The target was the SWIRM domain of Laf1, a protein from Schizosaccharomyces pombe. The site was a helical surface and its neighbouring loops, where aromatic side chains lie among charged and polar ones.

Target sequence: LRSEWKGPPLDLSNDENRHLLHPAELQLAATLRLPCLVYLDNKRRIFAEWHNRRTQGLSFRKTDAQRASRVDVNKASRLWKAFHDEGFFDD

The starting binder, an antibody Fv: VH: QVQLVQSGAEVKKPGASVKVSCKAFGYTLRKNLLHWVRQAPGQGLEWVGWIFDRFFFTNYAQKFQGRVTMTRDTSISTAYMELSRLRSDDTAVYYCARLFVKYKGKKERDYWGQGTMVTVSS VL: DIQMTQSPSSVSASVGDRVTIACRASQSISRAVNWYQQRPGKAPQLLIYAASTLQSGVPSRFSGSGSGTDFTLTINSLQPEDFATYYCQQYVNLELTFGGGTKLEIK

This is the structural model for those sequences.
């Protein structure tokens, strides 16, 4: 069986854009092996999709975040979960 | 009744910074995206950026990246836009705005602040 | 950056006329376009969102159309209160860009 998260986190200590992420976001990006700009791009894509669906009166689900993302489904699900747990998608 | 009330006009010299405030009445800034849009005298609208919920969840237009900082203090329902290293072409009216949101079938209108004139002159 | 090219920059028309304002995106943006009206000395107000959906309270003489790169705002049977400047605005990934504006002048 293959573990989805096998291997060490990405070292972001010299990423040119690390200052644009909250420390908790740096930990998440590192765990998901996302460079800071890739993390930020996908955070904004997921958020924009949520906002657009909210504007249309539609629900926002994990699969909507996956479709909006430019990373693999597992990483997109982890990003969605992290943002959901922080209440970003709450009413 | 939803209302956005902005701080008063500012006159600044080139190289200075300005911090414009936007106080919200009749709704909470939490979970609401707040845009900043500027308009130079006689010119069109130009998007500066937005802030959502947390200090580091912002998106700035490329033109302003590195010069603008948007923050908020939810305890007093106030958002801020700070623009540094001012130039004469930063002279404009700066608006805060809550742009349209439809939620659970309920349509909500856009709301704009009254605007803050920032004049940059030597 | 997605550029929005709006034309014409101004138009002069009479009450009762049909006016069409065009906006072109530098790349495909699907239907991610809003239209705003700005009366002199006032903040803008939303007229149309998602390319063609009228905001609540907007008269039916206003309509929007288009998808992809080419969008239009149409005002049928122009009224005196429609004297204003109109802006298109794209919002792909919530990274907004406004068109240059169209000033509508009543003859």
């Amino acid at each position: 069986l293959r573990s989805e998260w096998k291997g060490p986190p990405l070292d972001l200590s010299n990423d040119e854009n690390r200052h644009l992420l909250h420390p908790a976001e740096l930990q998440l990006a590192a765990t998901l092996r996302l460079p800071c700009l890739v993390y930020l791009d996908n955070k904004r894509r997921i958020f924009a999709e949520w906002h657009n669906r909210r504007t249309q009166g539609l629900s926002f689900r994990k699969t909507d975040a996956q479709r909006a993302s430019r990373v693999d489904v597992n990483k997109a699900s982890r990003l969605w979960k992290a943002f959901h747990d922080e209440g970003f998608f709450d009413d | 009744q939803v209302q956005l009330v902005q701080s008063g006009a500012e006159v600044k010299k080139p190289g200075a910074s300005v911090k414009v405030s936007c106080k919200a009445f009749g709704y909470t800034l939490r979970k609401n995206l707040l845009h900043w849009v500027r308009q130079a005298p006689g010119q069109g609208l130009e998007w500066v950026g937005w802030i959502f919920d947390r200090f580091f969840f912002t998106n700035y237009a490329q033109k302003f990246q590195g010069r603008v900082t948007m923050t908020r203090d939810t305890s007093i329902s106030t958002a801020y836009m700070e623009l540094s290293r001012l130039r004469s072409d930063d002279t404009a009216v700066y608006y805060c705005a809550r742009l349209f949101v439809k939620y659970k079938g309920k349509k909500e209108r856009d709301y704009w602040g009254q605007g803050t004139m920032v004049t940059v002159s030597s | 950056d997605i550029q929005m090219t709006q034309s014409p920059s101004s138009v002069s028309a009479s009450v009762g006329d049909r006016v069409t304002i065009a906006c072109r995106a530098s790349q495909s943006i699907s239907r991610a376009v809003n239209w705003y009206q700005q009366r002199p000395g006032k903040a803008p107000q939303l007229l149309i969102y998602a390319a063609s959906t009228l905001q609540s309270g907007v008269p039916s003489r206003f309509s929007g159309s288009g998808s992809g790169t080419d969008f239009t705002l149409t005002i049928n049977s122009l009224q005196p209160e429609d004297f204003a400047t109109y802006y298109c605005q794209q919002y792909v990934n919530l990274e907004l860009t406004f068109g240059g504006g169209t000033k509508l002048e009543i003859k």

All structures and changes in binding described here were computed, not measured. Numbering is sequential along each chain rather than by an antibody scheme, and residues without a heavy-chain or light-chain label are the target's. Each mutant was made from, and compared with, the best design so far, called the parent sequence.

The first mutant carried heavy-chain N32->H in CDR-H1, where the asparagine only grazed R54. Under this swap, predicted affinity moved downward. No reliable pose emerged, so contacts could not explain the loss.

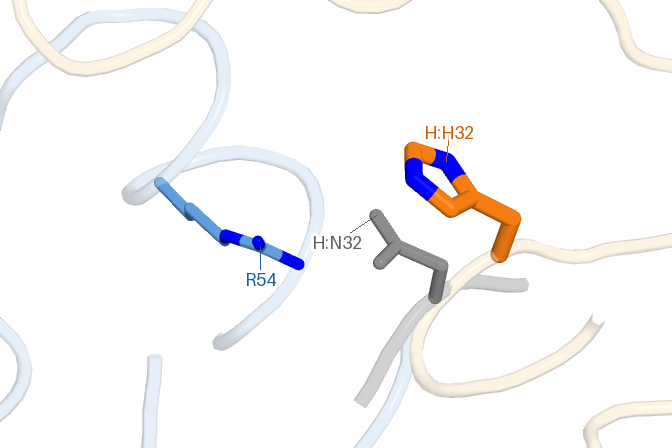
Heavy-chain N32->H beside R54, with the old side chain gray, the new one orange and target residues blue. Dashes in these pictures mark polar contacts in a single prediction; the description keeps to bonds found in a majority of the models.

In CDR-L3, light-chain N93->F and L94->M replaced an asparagine that brushed R45 and A48 and a leucine resting against F47, A48 and H51. Predicted affinity afterwards stood below that of the parent sequence. The complex could not be modelled with confidence, and neither swap could be blamed alone.

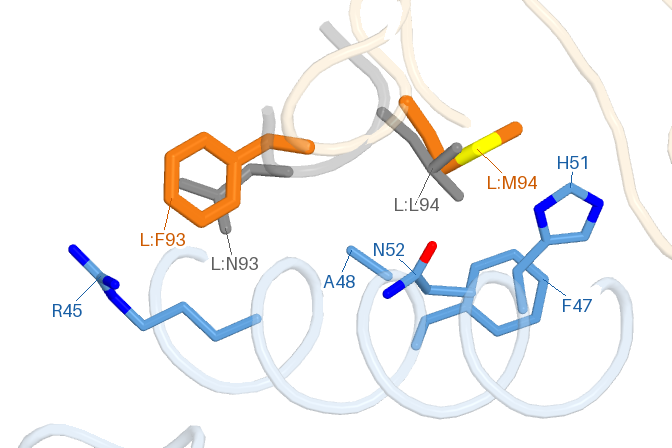
Light-chain N93->F and L94->M near R45, F47, A48, H51 and N52.

Heavy-chain F52->L and Y103->R came together. The CDR-H2 phenylalanine lay against F47, W50 and F88, while the CDR-H3 tyrosine hydrogen-bonded to D91. This mutant was predicted to bind less readily. Its pose was uncertain, but leucine may have fitted that aromatic cluster less well than a flat ring.

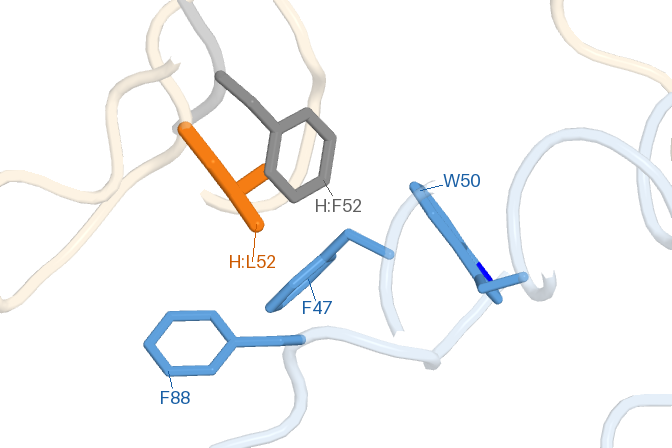
Heavy-chain F52->L among F47, W50 and F88.

Heavy-chain V101->L and K102->P were combined with light-chain Y91->L. The valine touched R54, the lysine met G57 and shared a backbone hydrogen bond with T55, and the tyrosine skimmed N52. The computed result was tighter binding, and this became the parent sequence. Heavy-chain L101 reached W50, H51, R54 and T55, the proline lay on R54 and T55 without the old hydrogen bond, and light-chain L91 met T55. Elsewhere, light-chain N93 gained hydrogen bonds to N52 and heavy-chain F56 reached L21, while heavy-chain N59 left R44. Fuller nonpolar packing along the helix probably helped, though no swap was isolated.

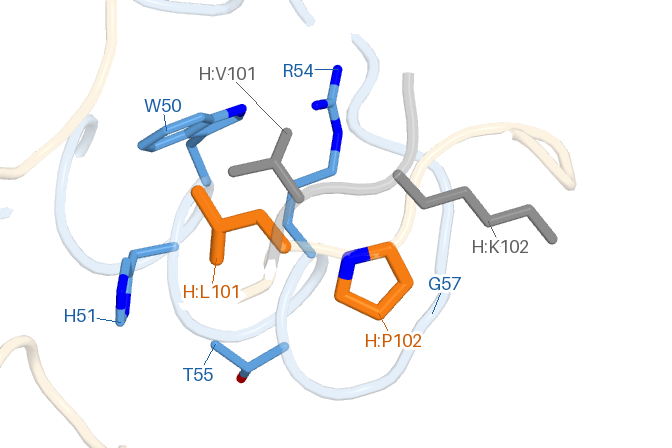
Heavy-chain V101->L and K102->P near W50, H51, R54, T55 and G57, with the old binder laid onto the new pose.

Heavy-chain Y103->F removed the hydroxyl from a ring now lying against R54 and D91. What it produced was essentially unaltered predicted binding, and it was not kept. The phenylalanine held both contacts and added S59, while heavy-chain F56 lost H22. The hydroxyl apparently mattered little.

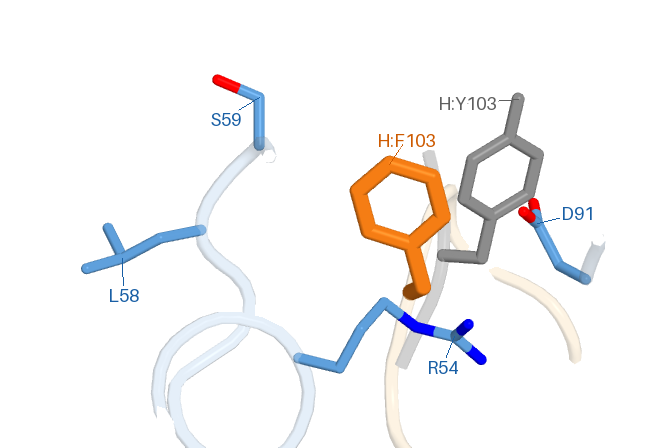
Heavy-chain Y103->F near R54, L58, S59 and D91.

Heavy-chain K106->R and light-chain L91->T changed a lysine that scarcely reached D91 and the leucine on T55. In terms of predicted binding, the pair was a step backward. The arginine found no lasting contact, and the threonine only brushed N52 and T55. Heavy-chain Y103 gained a hydrogen bond to D91, but heavy-chain R54 lost its salt bridge to E86, and light-chain N93 its backbone bond to N52. Threonine may have been too short to pack well.

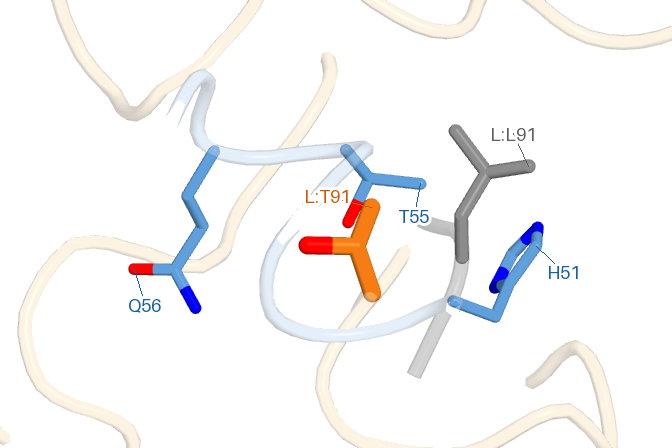
Light-chain L91->T near H51, T55 and Q56.

Heavy-chain L33->V shortened a CDR-H1 side chain that leaned on F47. Under this swap, modelled affinity fell. The valine made no steady contact, and heavy-chain K31 lost its salt bridge to D90, although light-chain E95 gained one to R44. Reaching F47 seemed to require leucine's extra carbon.

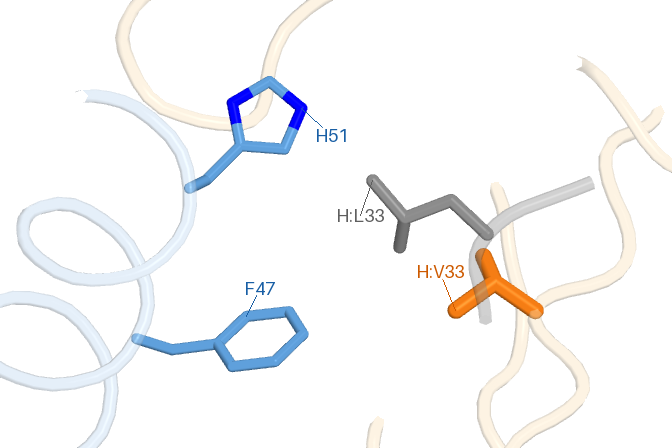
Heavy-chain L33->V beside F47 and H51.

Light-chain N93->S replaced the asparagine that bonded to N52 through both side chain and backbone. Expected affinity stood below that of the parent sequence. Serine kept neither bond, and light-chain L94 lost F47 while gaining R44. The longer amide probably anchored this part of the loop.

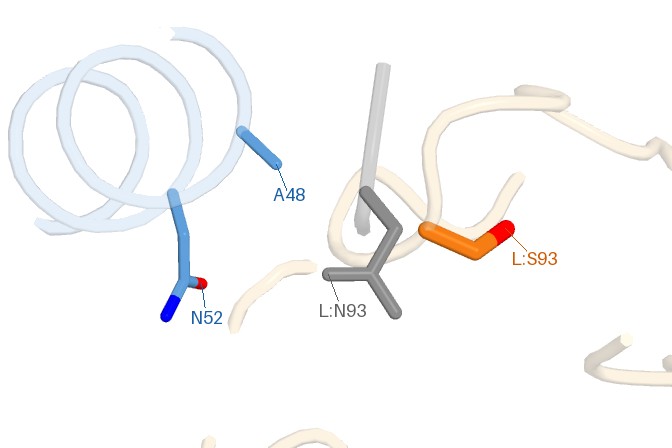
Light-chain N93->S beside A48 and N52.

Heavy-chain W50->I and P102->D accompanied light-chain L94->Q. The tryptophan had touched F47, the proline R54 and T55, and the leucine F47, A48 and H51. The binder was now predicted to bind far less readily. No dependable pose was found, but stripping hydrophobic cover from F47 while loosening CDR-H3 was a plausible joint cause.

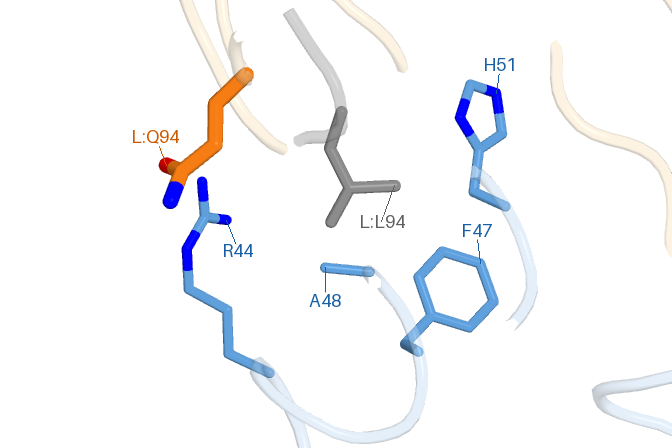
Light-chain L94->Q near R44, F47, A48 and H51, with the mutant laid onto the earlier design's pose.

Heavy-chain L101->T put a small polar residue where leucine spanned W50, H51, R54 and T55. Weaker binding was computed. Threonine retained only R54, as the similarly shaped valine had, and heavy-chain L33 came off F47. This suggested that the position needed leucine's nonpolar reach.

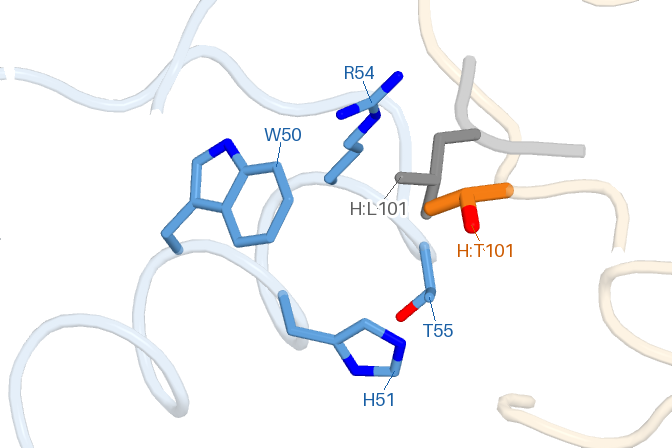
Heavy-chain L101->T against W50, H51, R54 and T55.

Heavy-chain K104->R and light-chain L91->Q replaced a lysine with no stable target contact and the leucine touching T55. What they produced was tighter predicted binding, and both entered the parent sequence. The arginine also lacked a steady partner, but glutamine lay against H51 as well as T55, and heavy-chain F57 added R44. A long, polar side chain may suit these polar neighbours, though the arginine's share remained unknown.

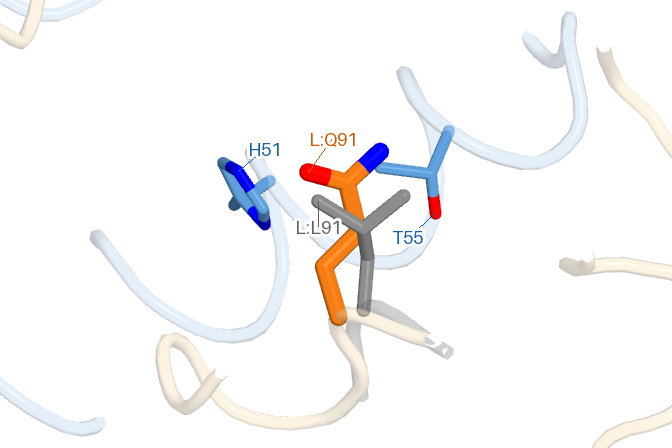
Light-chain L91->Q beside H51 and T55.

Heavy-chain L33->R and F57->G changed the leucine on F47 and a CDR-H2 ring lying across K43, R44, F47 and F88. For modelled binding, this was a large step backward. Arginine hydrogen-bonded to H51 instead of covering F47, and glycine held no contact. Heavy-chain F56 picked up K43 and F47, but the salt bridges to E86 and D90 vanished. The new contacts presumably could not repay the lost hydrophobic packing.

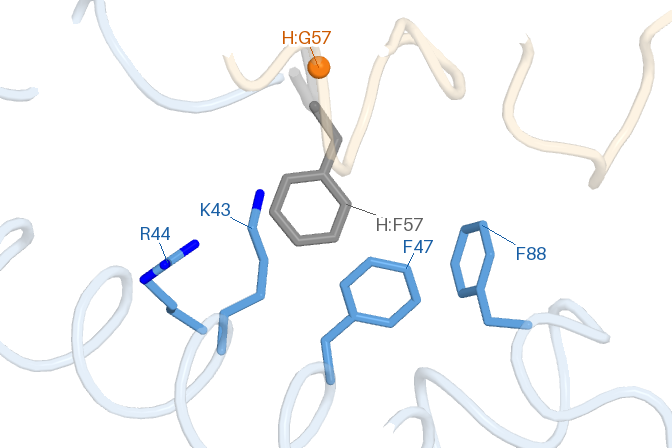
Heavy-chain F57->G near K43, R44, F47 and F88.

Heavy-chain F55->I was paired with light-chain L94->Y. The phenylalanine contacted H22, E25, E86 and F88, with its backbone bonded to K43, while the leucine sat on F47, A48 and H51. Predicted affinity moved sharply downward. Isoleucine kept the backbone bond but packed only against F47 and F88, tyrosine settled on R44 and A48, and heavy-chain F52 lost F47. Either change of shape could have disturbed the fit around the target's aromatic rings.

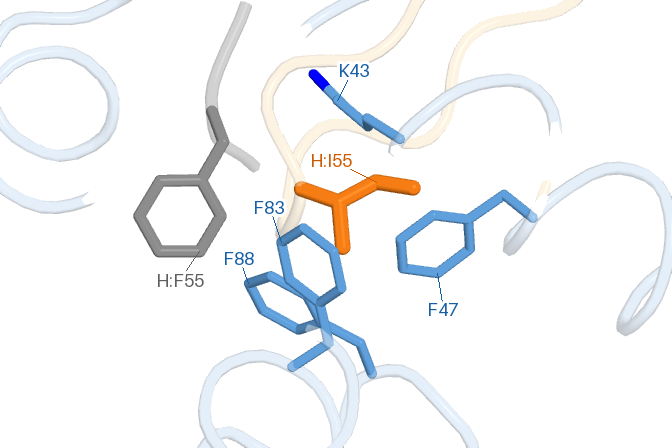
Heavy-chain F55->I near K43, F47, F83 and F88, with the old binder laid onto the new pose.

Heavy-chain Y103->S removed the ring that lay against R54 and D91. Computed affinity stood above that of the parent sequence, and the swap was carried forward. Serine merely grazed D91, so the contacts did not explain the gain. Since phenylalanine had changed little, a smaller residue may simply have let the loop settle more easily.

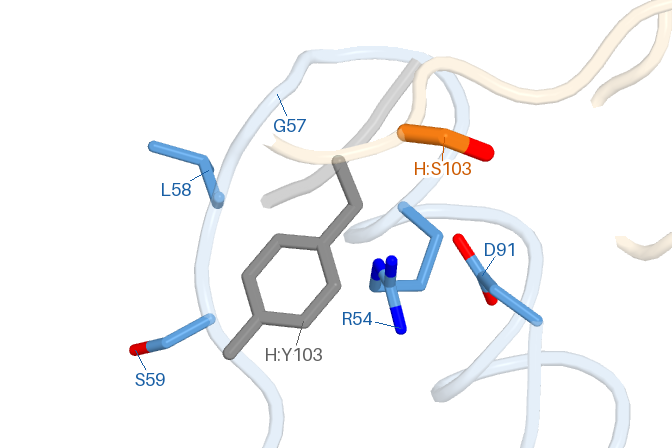
Heavy-chain Y103->S near R54, G57, L58, S59 and D91.

Heavy-chain K31->H and F56->V replaced a lysine salt-bridged to D90 and a phenylalanine resting on L21 and H22. In terms of predicted binding, the pair improved on the parent sequence, and both were kept. Histidine only brushed D90 and D91, and valine made no persistent contact. The old interactions were apparently dispensable, but their loss did not account for the improvement.

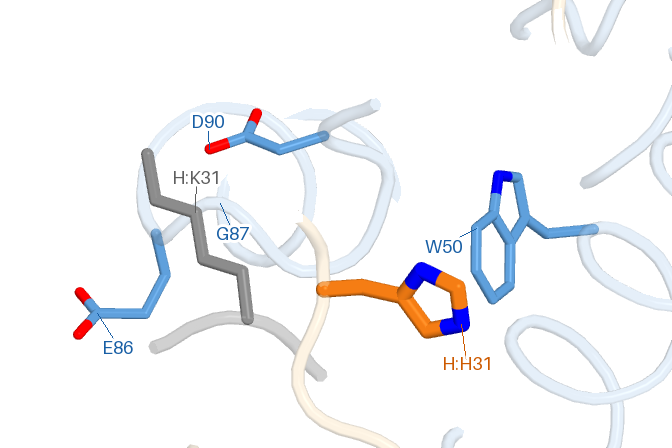
Heavy-chain K31->H near W50, E86, G87 and D90.

That mutant was the best design overall, with a confidently modelled interface and far better predicted binding than the start. It carried heavy-chain K31->H, F56->V, V101->L, K102->P, Y103->S and K104->R, plus light-chain Y91->Q by way of leucine.

Final sequence: VH: QVQLVQSGAEVKKPGASVKVSCKAFGYTLRHNLLHWVRQAPGQGLEWVGWIFDRFVFTNYAQKFQGRVTMTRDTSISTAYMELSRLRSDDTAVYYCARLFLPSRGKKERDYWGQGTMVTVSS VL: DIQMTQSPSSVSASVGDRVTIACRASQSISRAVNWYQQRPGKAPQLLIYAASTLQSGVPSRFSGSGSGTDFTLTINSLQPEDFATYYCQQQVNLELTFGGGTKLEIK

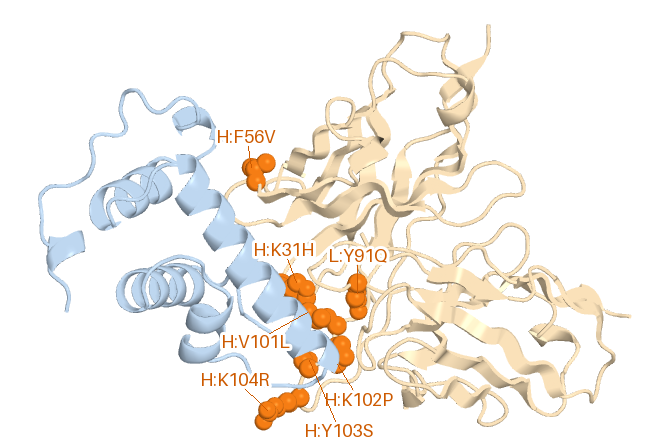
The whole final complex, with the target pale blue, the binder pale orange and side chains that differ from the start as orange spheres.

Above all, the predictions favored hydrophobic cover over F47 and F88, supplied by aromatic heavy-chain W50, F52, F55 and F57, together with heavy-chain L33 and light-chain L94. Every mutant that altered this group lost predicted affinity, although only heavy-chain L33 was tested alone. Along the helix from W50 to T55, they favored leucine's reach at heavy-chain 101 and an asparagine at light-chain 93 to hydrogen-bond with N52. Proline at heavy-chain 102 and glutamine at light-chain 91 were supported only in combination with other swaps.

At the rim, serine was preferred to a ring at heavy-chain 103, and neither the D90 salt bridge nor a ring at heavy-chain 56 appeared necessary. The changes to avoid were shortening the side chains that reached the helix, and putting charged, polar or differently shaped residues into the cluster around F47 and F88.